The target is NADPH-dependent 7-cyano-7-deazaguanine reductase from Prochlorococcus marinus.

Target sequence: MSTAKLDDSTQRPLYGERIIKESKIICFENPNKKRIYEISIDLPEFTCKCPFSGYPDFAKLNIIYQPNLRVYELKSLKLYINNFRDIKISHEEVVNRIMDDLLSAGSPHWIHLNASFNPRGNVSMQLDIFSGQKKN

Starting minibinder: DDYLEVTLVYNLNDDDDDGNDDYMIVRIFFDLDKFNDDSRETLLALIDYFYKSSGKLPSISFSKKRQ

The predicted pose of the binder on its target:
């Protein structure tokens, strides 16, 4: 009568390519709206494509924010960021697009997006975008 | 100003990603002078939310930092 329970790995779907098409940032409710605290998220392997050459551009992203009503859900954020891997877009345009989407999803009190792009020809670029005002 | 830095390291690998590790580093900062039971409950709630979404528990470390 007793049947060994199948481990759950046999039921996991293989959706890699399909998941990339869904890029919405999902949030959870902030568990403590009365306390000011900061969350920093490192995304060290950001990739997009140069709009002229199509070669990959590599960057380290950092998002630091003070939650208001919402906290970013980590897996959705990672998938959203991975979606840029095949997109031809300038450094300035991609960082602004990510900031706009973060603001739309999370509406934090304050947010800072830093992007540190790998050097080309002895030039390295860092882009910093801020929105909102820090609460005390 | 002193603050408590809590570092959470998540391995977010799915079975669909051959050879690449999917790691995410999250840092949470609390004013050390104001850290109390309410702050600890907030931290635990955040970890619970992240666990419910990813199915993964983080590696956790603590550091005291100065401005």

Every structure and outcome here is a computed prediction, and no binding has been measured.

Round 1 makes two changes to the starting binder, D16→Y and F29→K. D16 lies in a loop without steady target contact, while F29, on the second strand, pairs its backbone with target E38 and rests against E38 and S40. The result is level by the score, so the starting design remains the baseline. Y16 finds no steady partner either. K29 keeps the backbone hydrogen bond and forms a salt bridge with target E38 but gives up S40, perhaps an even trade.

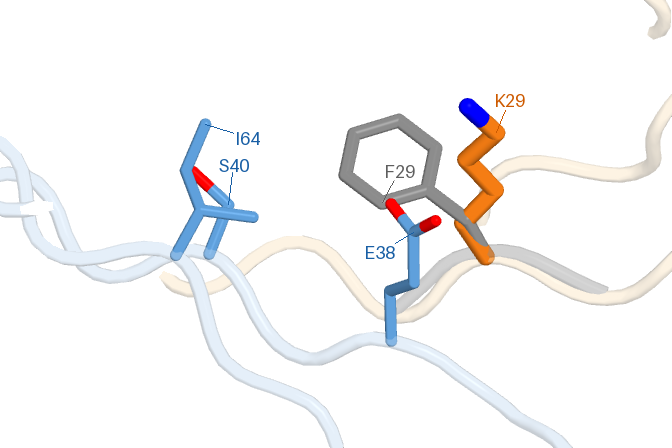
F29→K beside target E38, S40 and I64, with the old side chain gray, the new one orange and target residues blue. Only one of the repeated predictions is pictured each time, with dashes for its possible hydrogen bonds; only those that persist from model to model count as bonds in the text.

Round 2 tries D18→P and I25→T. Loop residue D18 has no lasting contact, and I25, on the second strand, makes a backbone hydrogen bond with target D42. This pair is superior by the score and becomes the baseline. T25 keeps that bond and now also lies against D42, while binder M24 reaches target L43. P18 makes no steady contact. A small polar threonine may suit an acidic neighbour, and proline may stiffen the loop, but their effects cannot be separated.

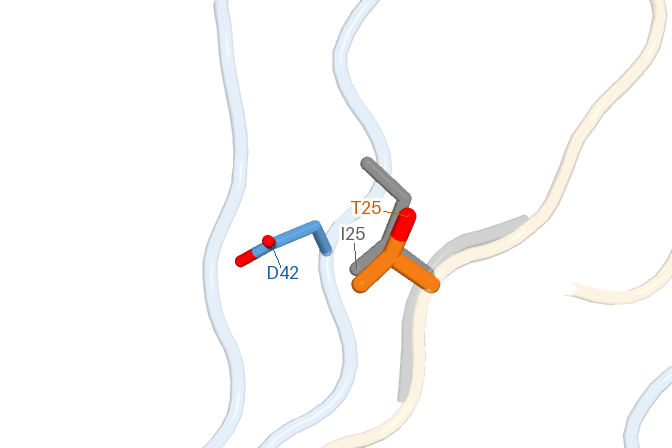
I25→T next to target D42.

Round 3 tests D38→E in the binder's helix, where D38 hydrogen-bonds to target N32 and forms a salt bridge with target R35. By the score the variant is inferior, and D38 stays. The glutamate preserves both interactions and adds packing against N32, so the contacts do not explain the drop. Possibly the longer, more flexible side chain costs more to hold in place.

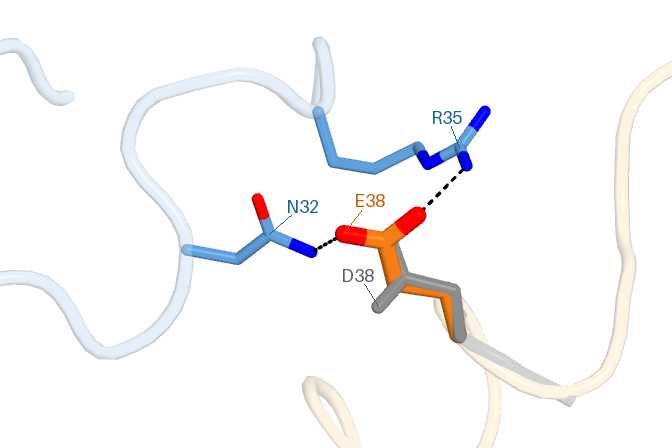
D38→E with target N32 and R35.

In round 4, K34→D reverses the charge of a binder loop residue that only grazes target R35. The design is comparable by the score, and the baseline stands. D34 does form a salt bridge with R35, but such pairs often yield little when water competes for both charges, which may be the case here.

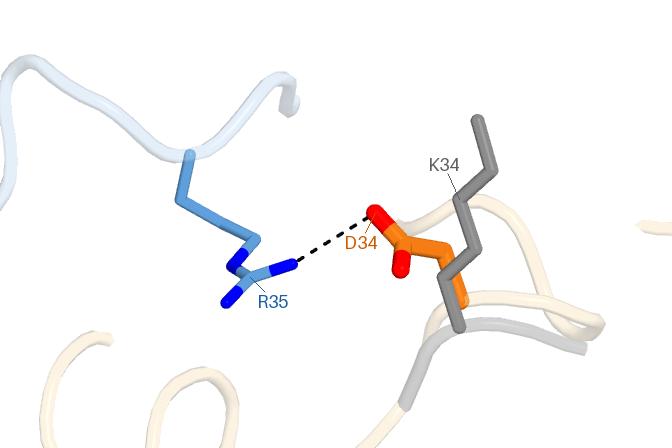
K34→D near target R35.

Round 5 combines D38→E with Y49→R, both in the helix. D38 engages target N32 and R35, and Y49 leans on target F28 and P31. The combination is inferior by the score and is dropped. The binder adopts a different pose, in which its E38 has no steady contact and R49 just brushes target E92. D38→E was already unfavorable alone, so the loss cannot be pinned on the arginine.

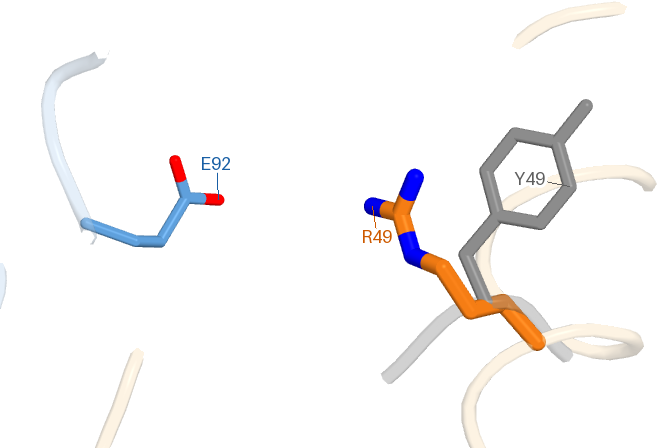
Y49→R and target E92, with the old binder laid onto the new pose.

Round 6 makes the change F29→W, where the baseline's phenylalanine meets target E38 through both packing and a backbone bond. By the score the two designs are about equal, so F29 is retained. The larger ring keeps E38 and extends over target S40 and I64, while binder D22 loses its salt bridge to target K78. These shifts may cancel, or the backbone pairing may matter more here than the side chain.

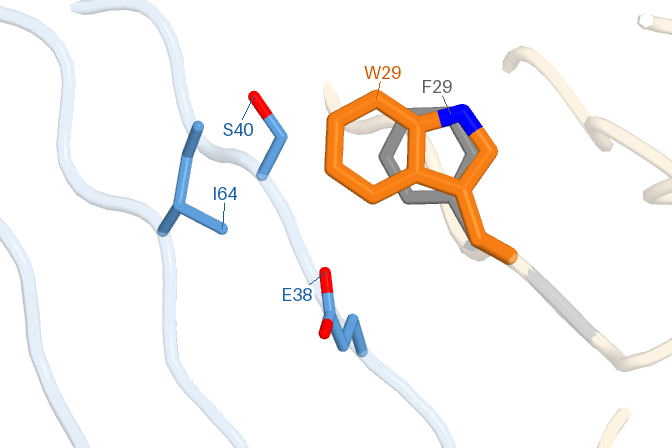
F29→W alongside target E38, S40 and I64.

Round 7 brings Y10→F and F29→I. Y10, on the first strand, touches target L74, and F29 is paired with target E38. The new design is slightly superior by the score, and both changes carry forward. Each new residue keeps its predecessor's contacts, leaving the small gain unexplained and impossible to assign to either.

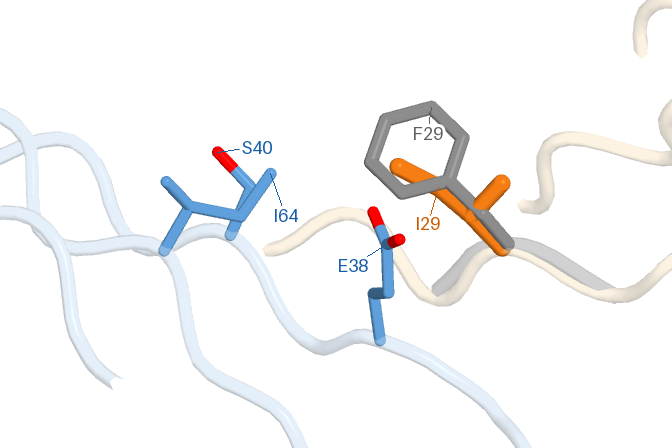
F29→I with target E38, S40 and I64.

Round 8 tries K34→L. In the current baseline, K34 makes a backbone hydrogen bond to target R35. The outcome is essentially a tie by the score, and K34 stays. Leucine only skims R35, although binder D17 gains a salt bridge to target R85. With positive, negative and nonpolar residues faring alike, position 34 appears tolerant.

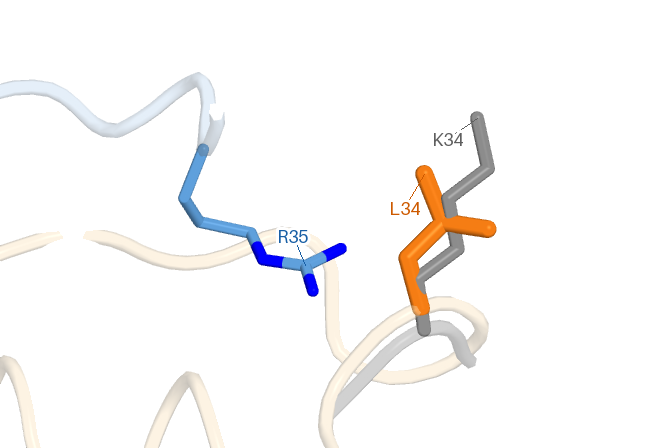
K34→L beside target R35.

Round 9 pairs D21→F with Y49→R. Loop residue D21 sits near the likewise negative target E45, and Y49 lies against target F28 and P31. By the score this design is superior, and it takes over as the baseline. F21 now packs against E45, plausibly replacing repulsion with useful contact. R49 keeps F28 and P31 and adds a hydrogen bond to the backbone of target E29. Either change could be responsible, but arginine at 49 is evidently compatible with this pose.

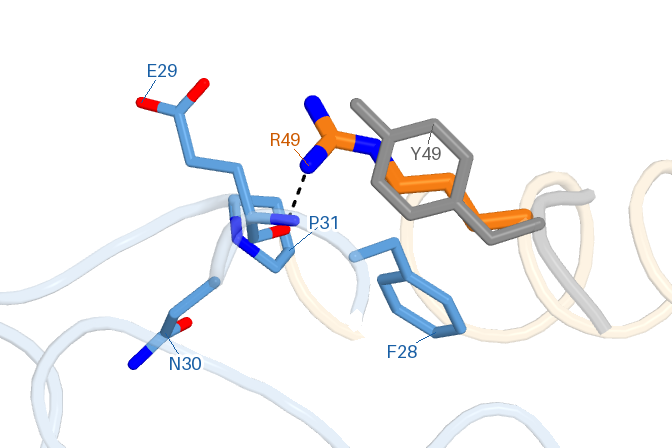
Y49→R among target F28, E29, N30 and P31.

Round 10 alters two binder loop residues with D14→K and N36→D. Beforehand, D14 lightly touches target K75, and N36 does the same with target R35. The result is far inferior by the score and is discarded. D36 gains a salt bridge to R35, but K14 lies near the positive target residues K78 and R85, and binder R49 loses its contacts with target E29 and P31. Repulsion at K14 is a likely contributor, though it is not tested alone.

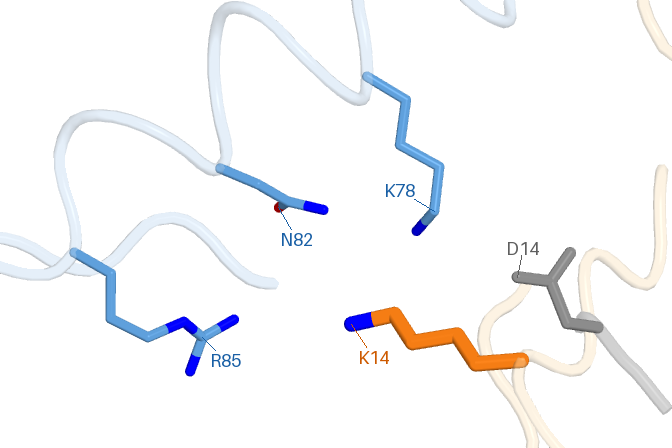
D14→K with target K78, N82 and R85, the old binder laid onto the new pose.

Round 11 introduces I28→H and R49→L. I28, on the second strand, has only glancing contact with target Y37 and E38, while R49 contacts target F28, P31 and the E29 backbone. By the score the variant is far inferior, so neither change is kept. H28 meets target I39, and L49 retains only F28. Binder V26 also loses target I41, and binder F50 loses target F28 and V71. Leucine cannot supply arginine's side-chain hydrogen bond, and a polar histidine may disturb the nonpolar packing, so either could be at fault.

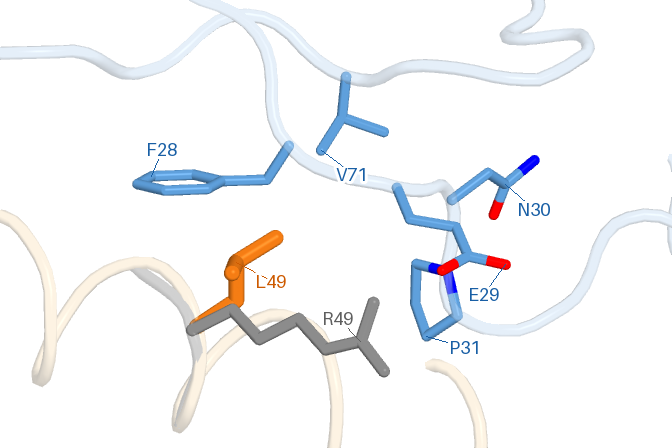
R49→L near target F28, E29, N30, P31 and V71.

Round 12 makes a single change in the helix, S54→L, where serine scarcely reaches target E73 and K75. It proves superior by the score and joins the baseline. L54 settles against target L74 and K75, probably because a larger nonpolar side chain can cover the leucine and the lysine's hydrocarbon stem. Contacts shift elsewhere too: binder D15 gains a salt bridge to target K78 and G19 a backbone hydrogen bond to target N82, while R49 loses its bond to target E29.

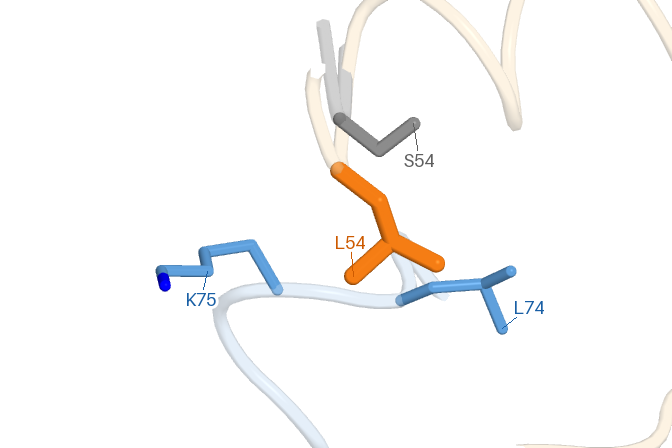
S54→L beside target L74 and K75.

Round 13 applies D14→K and G19→D in the binder's acidic loop. D14 now has no steady contact, and the G19 backbone bonds to target N82. This design is far inferior by the score, and the baseline holds. The pose changes, with D19 making a backbone bond to target K134 and a salt bridge to target K135, while K14 has no steady partner. Losing glycine's flexibility or reversing the charge at 14 may disfavor the earlier arrangement.

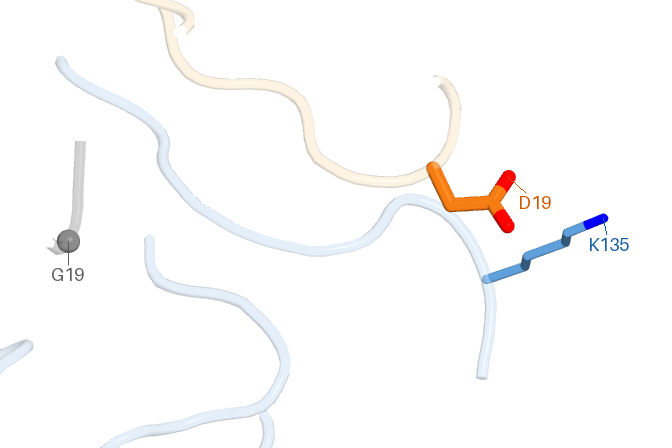
G19→D and target K135, with the old binder laid onto the new pose.

Round 14 couples G19→D with D38→E, replacing the residues that bond to target N82 and to target N32 and R35, respectively. By the score the pair is far inferior and is set aside. D19 has no steady contact, and binder E38 keeps the R35 salt bridge but loses N32. Binder D15 and D17 lose their salt bridges to target K78, although D22 gains one. This suggests that glycine supports the loop's shape, but D38→E may share the blame.

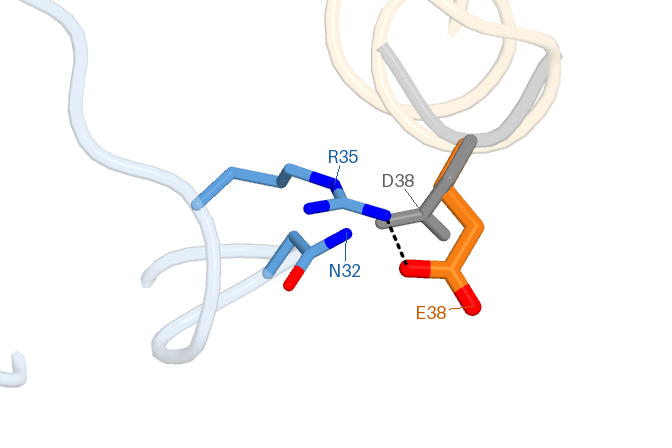
D38→E next to target N32 and R35.

The best design is the baseline from round 12, carrying Y10→F, D18→P, D21→F, I25→T, F29→I, Y49→R and S54→L. It is far superior to the start by the score, and its interface is predicted with confidence.

Final sequence: DDYLEVTLVFNLNDDDDPGNFDYMTVRIIFDLDKFNDDSRETLLALIDRFYKSLGKLPSISFSKKRQ

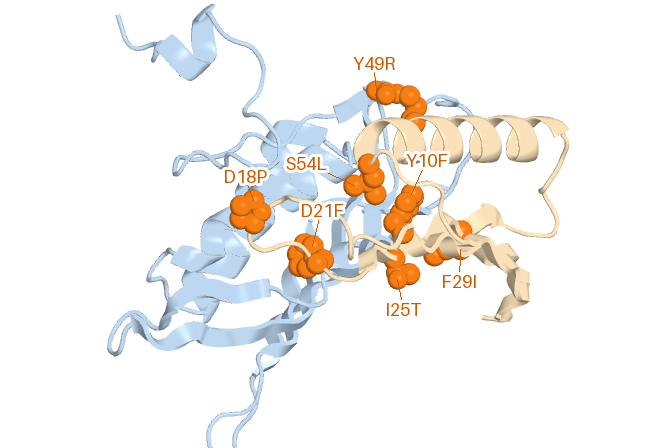
The final complex, with the target pale blue, the binder pale orange and side chains that differ from the start as orange spheres.

The predictions favor a binder whose strand pairs through positions 25, 27 and 29 with the backbone of target D42, S40 and E38. Threonine fits at 25, R27 adds a salt bridge to D42, and 29 accepts varied side chains. Nonpolar binder residues F10, M24, V26, F50 and L54 gather around target L74, and leucine at 54 is the only gain traced to a single change. Along the helix, the models favor a short aspartate at 38 facing target N32 and R35, with T42 and L46 against target Y37, and arginine or tyrosine at 49 against target F28.

They also favor an acidic binder loop near target K75 and K78, with glycine at 19 and an uncharged phenylalanine at 21 beside target E45. Glutamate at binder position 38 is best avoided. So, on the weaker evidence of paired changes, are lysine at 14, aspartate at 19 or 36, histidine at 28 and leucine at 49. An extra salt bridge is not by itself a reason to expect stronger binding.